# Shaping a helical minibinder against a cupin surface

This site on an RmlC-type cupin domain-containing protein from Pseudomonadota poses a mixed chemical problem. Its strands and loops place hydrophobic side chains among carboxylates, histidines and exposed backbone, so a binder has to cover the greasy parts without stranding polar groups away from water.

Target sequence: MIVDENMPNLADIKPEDRRVSNIRNGKFVTLISDGVEDGSVLQLNDDKPLGTGFHIYRMAAGETTVAHQHASDEEFYIIEGDIIDHDVTRYGAGDLVWLRKGTEHTSYSPNGCLIVVYLEA

Starting minibinder, 69 residues: NLTEAERDLVRIMRQGRFLDKMIAKLEEMEEEGDDSEEGRERREAIAEFIESSAKKLDRMIDRYIEDNQ

The predicted pose of the binder on its target:
């Protein structure tokens, strides 16, 4: 290890500048679309509308999403479980997916799923 | 600009259109008759999806009626 005496002091990250949660015990919040449940999310950045920006999205087994059109590109990675889009395209654990802005879809999770999502509002 | 009620109605109509498309897709897949395990699994999955989507649509309609009495 080489330590340069001229290296600047590194400040600790302030408590207000860090948020951490774990998918195993984090607080998932139910999304409501048109007054109905539409999955749930674990989202740390509360400056972004719920269900936008970077978040973990969860679907219960047998759940269907409210259909919507994306105002931006949507990118997601399947942590576990499965998802089927309305055109019968299947996604499973390990899949990385990009959907172009303007794409309209609804999805179903036969066995439930957890996914990482990035989506601008 | 649409009102909140009009936006909700558009979302209900959109859900219904996708449901219709999936039903038509399942009918196509049944006519194609892919007897492989994958083909059967795909038809079963979209059939379950259709049922789930119909239930979601029902809840959306019920909520719309409640909100716009």

None of these binders was made or assayed, and all structures and binding outcomes are predictions.

The binder met the site with two helices. Each round changed the incumbent, the best design up to that point. Target residues are labelled as such, and all others belong to the binder.

## Round 1: A45->L and I46->L

With A45->L and I46->L, the design was predicted to bind better and became the incumbent. Both helix 2 positions had only grazed the surface. Now L45 lay against target R90 and P110, and L46 against target V88, while R42 gained a hydrogen bond to that valine's backbone. The leucines probably filled slack at the interface, though their contributions were not separated.

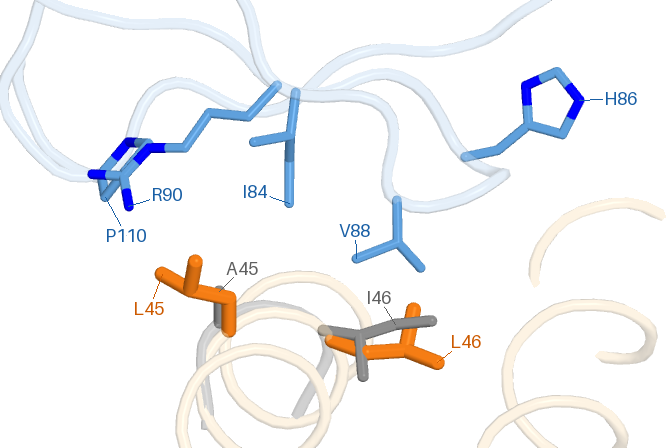
A45->L and I46->L near target V88, R90 and P110, with old side chains gray, new ones orange and target residues blue. The close-ups each come from a single predicted structure, whose polar contacts are dashed; the text counts only contacts that most of the models share.

## Round 2: L9->R, F18->M and M22->L

L9->R, F18->M and M22->L weakened the modelled interaction. F18 had covered target A67, H86, E104, H105 and T106; methionine missed target A67 and H105. Position 9 stayed off the interface and L22 still met target H86, making the lost ring a plausible cause.

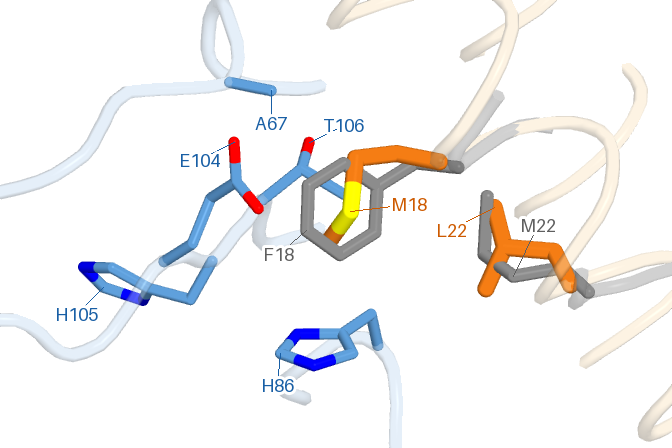
F18->M and M22->L beside target A67, H86 and E104 to T106.

## Round 3: D8->Q and R11->K

The variant carrying D8->Q and R11->K was predicted to bind better, and both changes were kept. D8 had held a negative charge close to target D34. Glutamine removed that likely repulsion and hydrogen-bonded to the aspartate's backbone. K11 bonded to target S33 and, along with R7, formed a salt bridge to target D34, which R11 had only brushed.

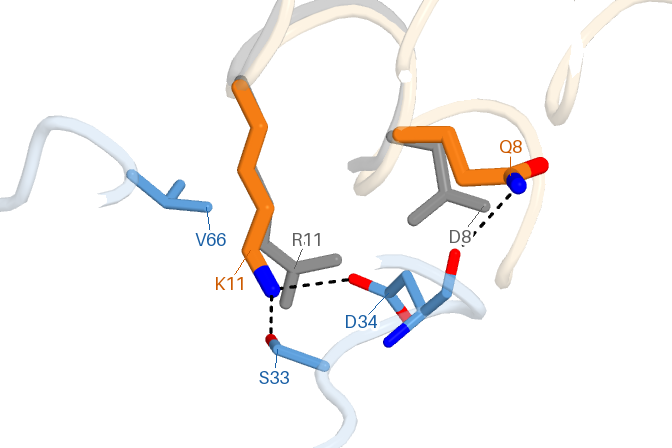
R11->K and D8->Q with target S33, D34 and V66.

## Round 4: K11->H and R42->W

After K11->H and R42->W, the modelled interaction got weaker. Histidine hydrogen-bonded to target D34, but the salt bridges from positions 7 and 11 disappeared. Tryptophan spread over target I84, V88 and R90 while giving up arginine's backbone hydrogen bond. The extra packing apparently did not repay the polar losses.

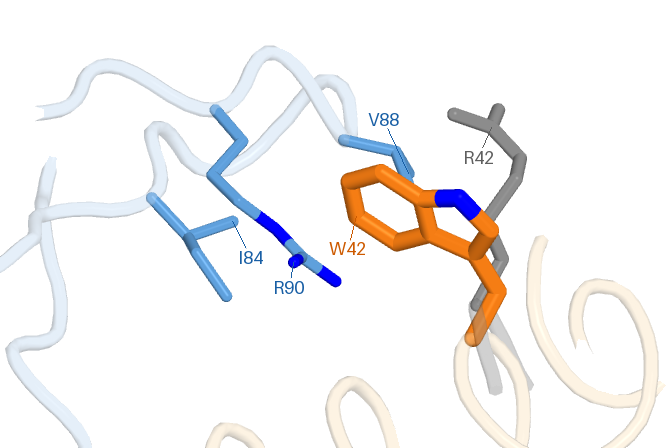
R42->W beside target I84, V88 and R90.

## Round 5: K11->R, K25->R and R42->E

Combining K11->R, K25->R and R42->E gave a design predicted to bind worse. R11 kept the salt bridge to target D34 but lost the bond to target S33. R25 exchanged its packing for a backbone bond to target D87, and E42 lacked the bond to target V88. Any of these could have contributed.

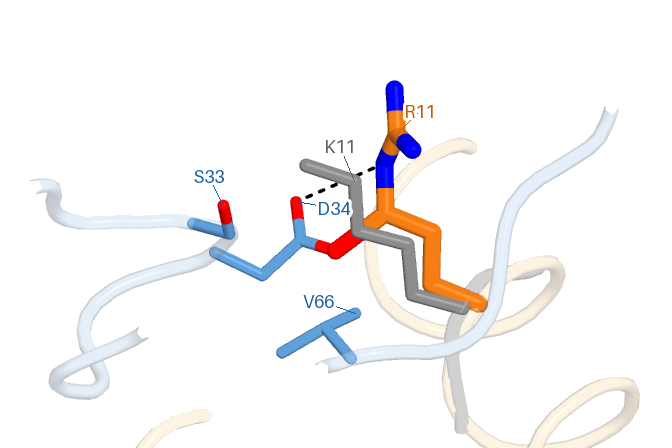
K11->R near target S33, D34 and V66.

## Round 6: Q15->K and L45->F

Q15->K and L45->F made the modelled interaction far weaker, and the binder took a different pose. Q15 had hydrogen-bonded to the backbone of target T65 and A67, whereas lysine reached target G62 and T64. An amide both donates and accepts hydrogen bonds while lysine only donates, which may explain the shift. F45 also lost leucine's contact with target P110.

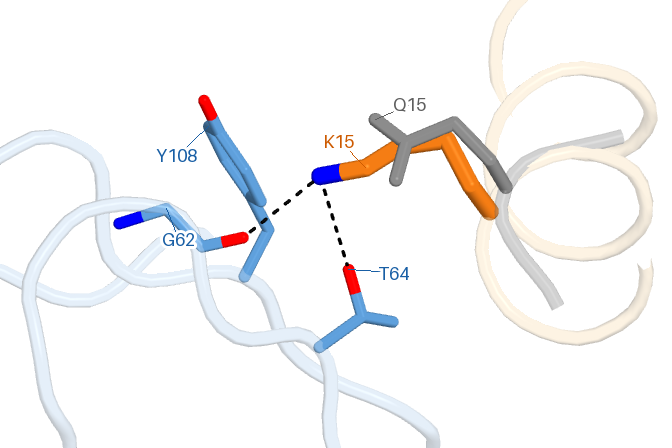
Q15->K near target G62, T64 and Y108, with the old binder laid onto the new pose.

## Round 7: F18->I, E41->T and R63->D

F18->I, E41->T and R63->D left predicted binding about the same, so the incumbent stayed. I18 touched only target H86 and E104, T41 gave up a salt bridge to target R90, and D63 let go of target G35 and V36. Some contacts formed around target S33 and D34, but they do not clearly explain why the losses were tolerated.

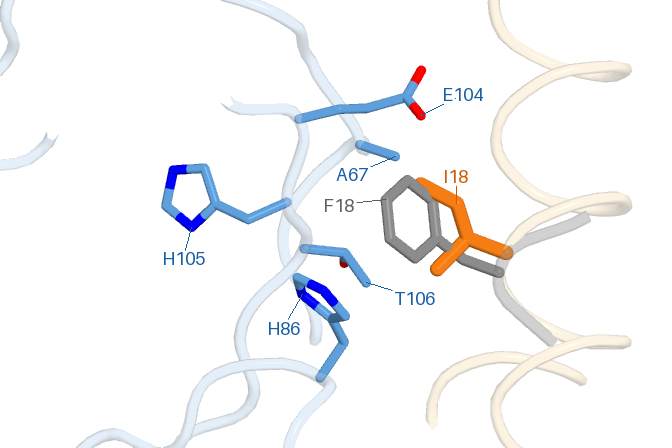
F18->I with target A67, H86 and E104 to T106.

## Round 8: F18->L and S52->N

With F18->L and S52->N, the binder was predicted to bind worse. Leucine lost target A67 and E104. Asparagine still rested on target Y108 but lacked serine's hydrogen bonds to target G62 and T64. Since round 7 had tolerated losing the ring, the serine bonds may have mattered more.

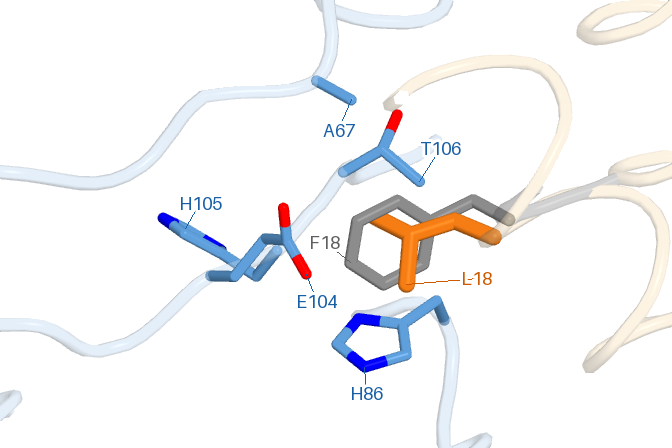
F18->L beside target A67, H86 and E104 to T106.

## Round 9: Q15->A and R63->L

The pair Q15->A and R63->L weakened the modelled interaction. Alanine had no side-chain amide to bond with the backbone of target T65 and A67, probably the larger loss. L63 stayed against target G35 and V36, although without arginine's hydrogen bond.

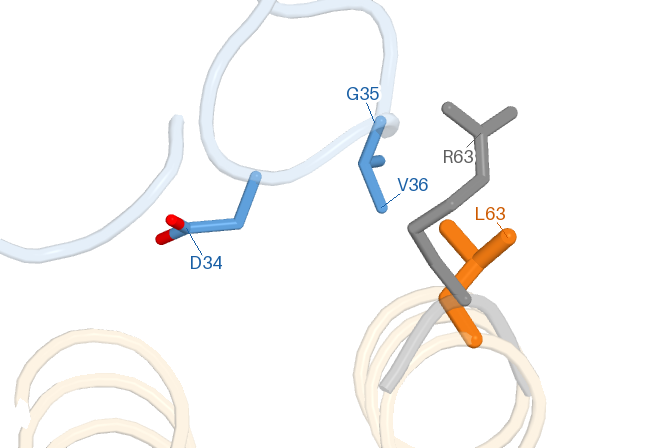
R63->L near target D34, G35 and V36.

## Round 10: Q15->W and R42->W

Given Q15->W and R42->W, the design was predicted to bind far worse. W15 lay along target T64 to A67, and W42 over target I84, V88 and R90, but neither kept its predecessor's backbone hydrogen bonding. Covering polar backbone without satisfying it is usually costly, and may have been here.

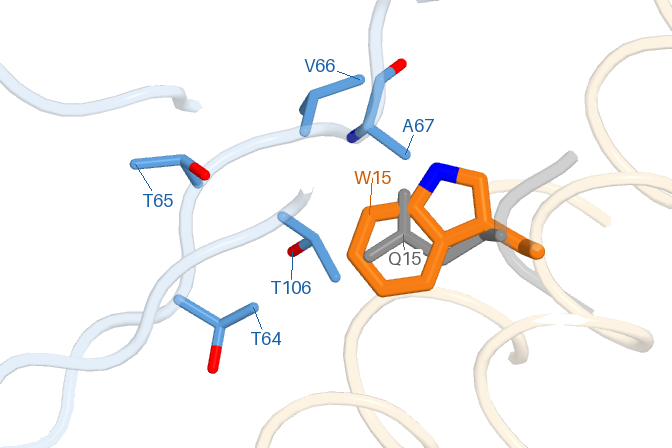
Q15->W with target T64 to A67 and T106.

## Round 11: E48->K and R63->E

The charge reversals E48->K and R63->E made little difference to predicted binding and were not kept. K48 still leaned on target Y108, and the binder's E63 on target G35 and V36. Both positions lost their hydrogen bonds, suggesting that those added little.

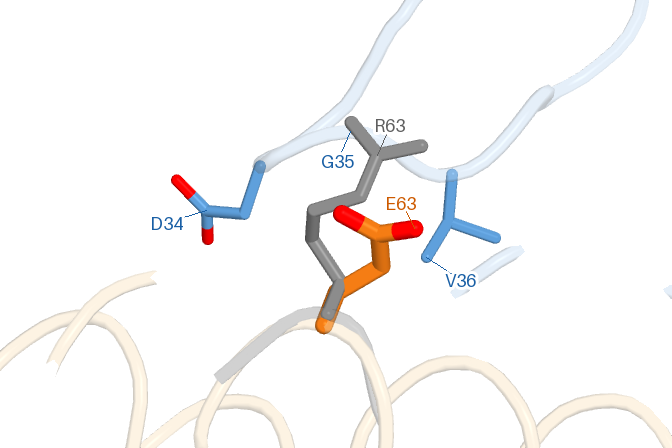
R63->E beside target D34, G35 and V36.

## Round 12: R14->M and K25->V

R14->M with K25->V produced a weaker modelled interaction. Methionine preserved the packing against target A67, H68 and E104 but could not form the salt bridge to that glutamate. Valine fell short of target D87 and V88. Lost charge, lost reach or both could have been responsible.

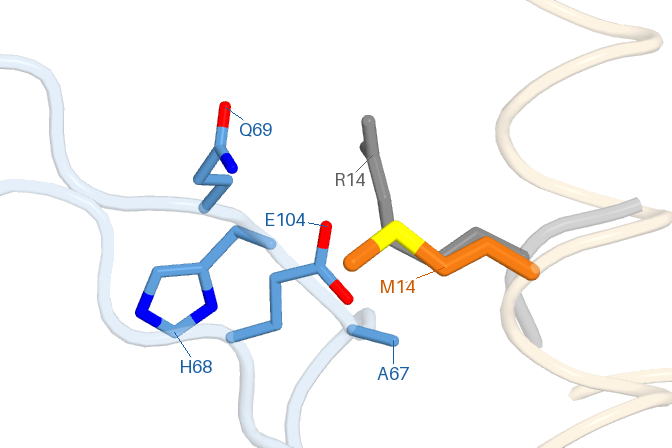
R14->M near target A67, H68, Q69 and E104.

## Round 13: R14->F, K25->E and R63->Q

The design with R14->F, K25->E and R63->Q was predicted to bind worse. Again position 14 kept its packing without the salt bridge to target E104, and position 25 left the surface, supporting the reading of round 12. Q63 stayed in contact but lost the hydrogen bond to target G35.

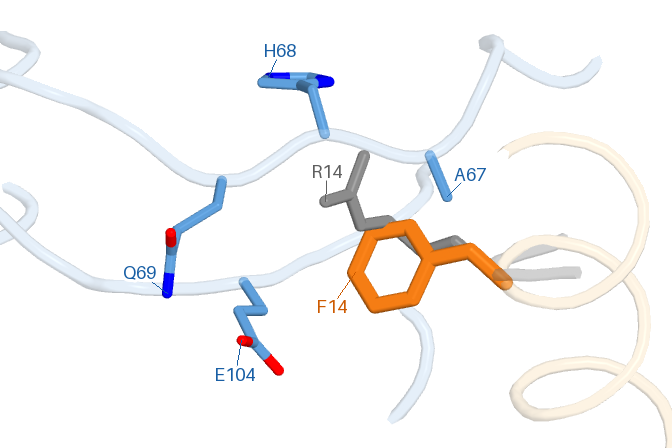
R14->F with target A67, H68, Q69 and E104.

## Round 14: E4->Y, M13->K and E48->Q

E4->Y, M13->K and E48->Q strengthened the modelled interaction, giving a new incumbent. E4 had sat near the like charge of target D34; tyrosine instead rested on that residue and bonded to its backbone. K13 made no steady contact, and Q48 engaged target Y108 just as glutamate had. The contacts pointed toward relieved repulsion, though no variant isolated it.

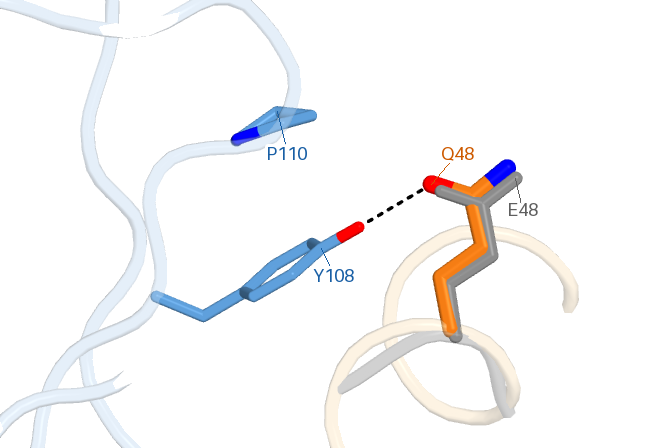
E48->Q beside target Y108 and P110.

## Round 15: Y4->M and R63->D

With Y4->M and R63->D, the design was predicted to bind far worse and could not be placed reliably on the target. Y4 had held target D34, and R63 target G35 and V36. Because R63->D was tolerated in round 7, disturbing both holds on this stretch may have been the problem, but there were no dependable new contacts to check.

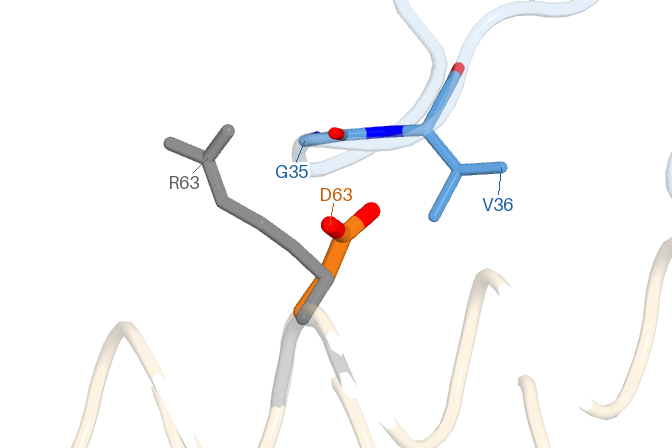
R63->D near target G35 and V36, with the variant laid onto the incumbent's pose.

## Round 16: L45->R, Q48->N and F49->M

After L45->R, Q48->N and F49->M, the modelled interaction got much weaker, with no trustworthy pose. F49 had spanned target I84 to H86 and T106 to Y108, flanked by L45 on target R90 and Q48 on target Y108. Removing the ring, shortening the amide and bringing arginine toward arginine could each have hurt.

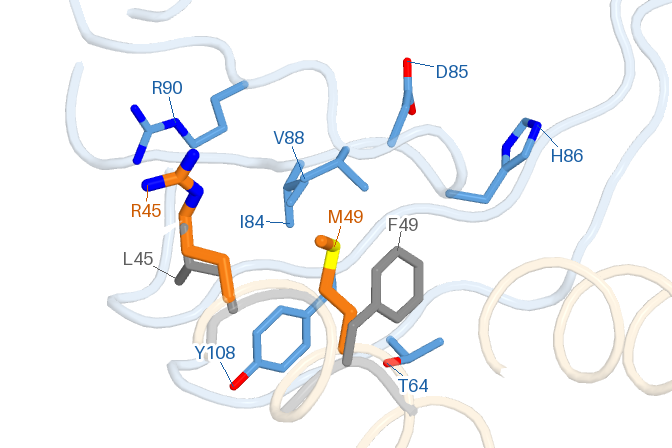
F49->M and L45->R near target I84, H86, R90 and Y108, with the variant laid onto the incumbent's pose.

## Round 17: K11->N and R59->A

K11->N and R59->A left the modelled interaction essentially unchanged, and the incumbent stood. Asparagine replaced the salt bridge to target D34 with a hydrogen bond, while position 59 only skimmed target V36 either way. A charge at position 11 seemed dispensable in this background.

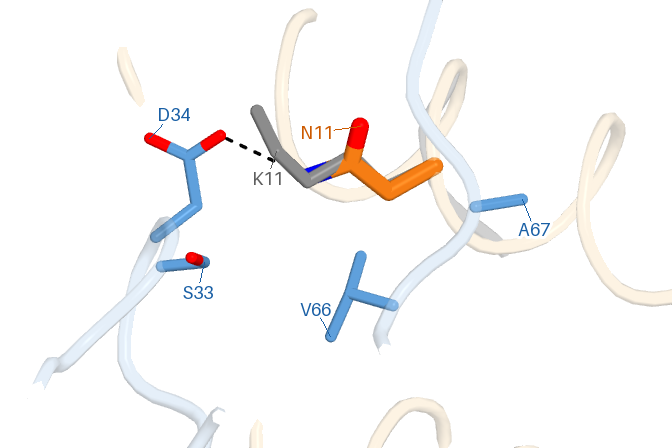
K11->N with target S33, D34, V66 and A67.

## Round 18: F49->L and R63->L

The F49->L and R63->L variant was predicted to bind far worse. Of the broad patch beneath the phenylalanine, L49 reached only target H86 and Y108. L63 retained the packing on target G35 and V36, so the missing ring was the likelier cause.

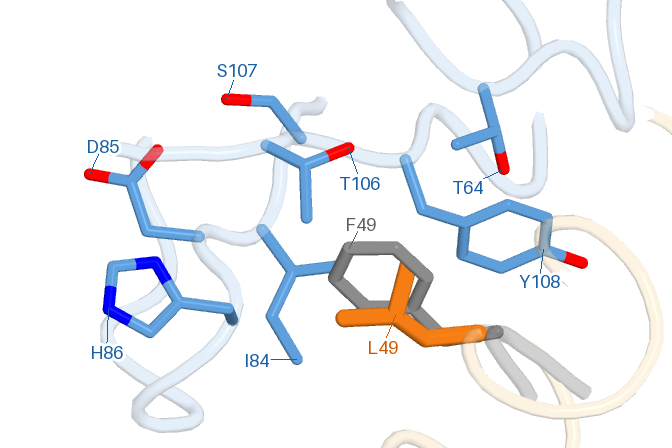
F49->L beside target T64, I84 to H86 and T106 to Y108.

## The resulting design

The best design came from round 14 and was predicted to bind far better than the start. It carried E4->Y, D8->Q, R11->K, M13->K, A45->L, I46->L and E48->Q.

Final sequence: NLTYAERQLVKIKRQGRFLDKMIAKLEEMEEEGDDSEEGRERRELLAQFIESSAKKLDRMIDRYIEDNQ

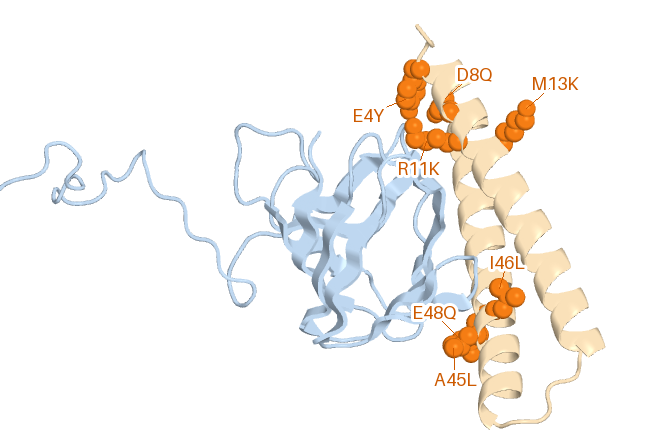
The whole final complex, with the target pale blue, the binder pale orange and side chains that differ from the start as orange spheres.

## What this target wants

Changes always came in groups, so preferences at single positions remain inferences. On helix 2, the predictions favored an aromatic F49 across the target strands, leucines at 45 and 46 beside target V88 and R90, and a small hydrogen-bonding S52. On helix 1, they favored the Q15 amide against the backbone of target T65 and A67, a positive R14 at target E104, and the long K25 reaching target D87 and V88. Phenylalanine gave the widest coverage at 18, although isoleucine was tolerated in one combination. Around target D34, they favored neutral hydrogen-bonding residues at 4 and 8, with lysine or asparagine at 11.

Positions 48 and 63 accepted even reversed charges in some combinations, though aspartate at 63 was risky. The predictions argued against placing acids near target D34, giving up the ring at 49, and trading backbone hydrogen bonds for bulk.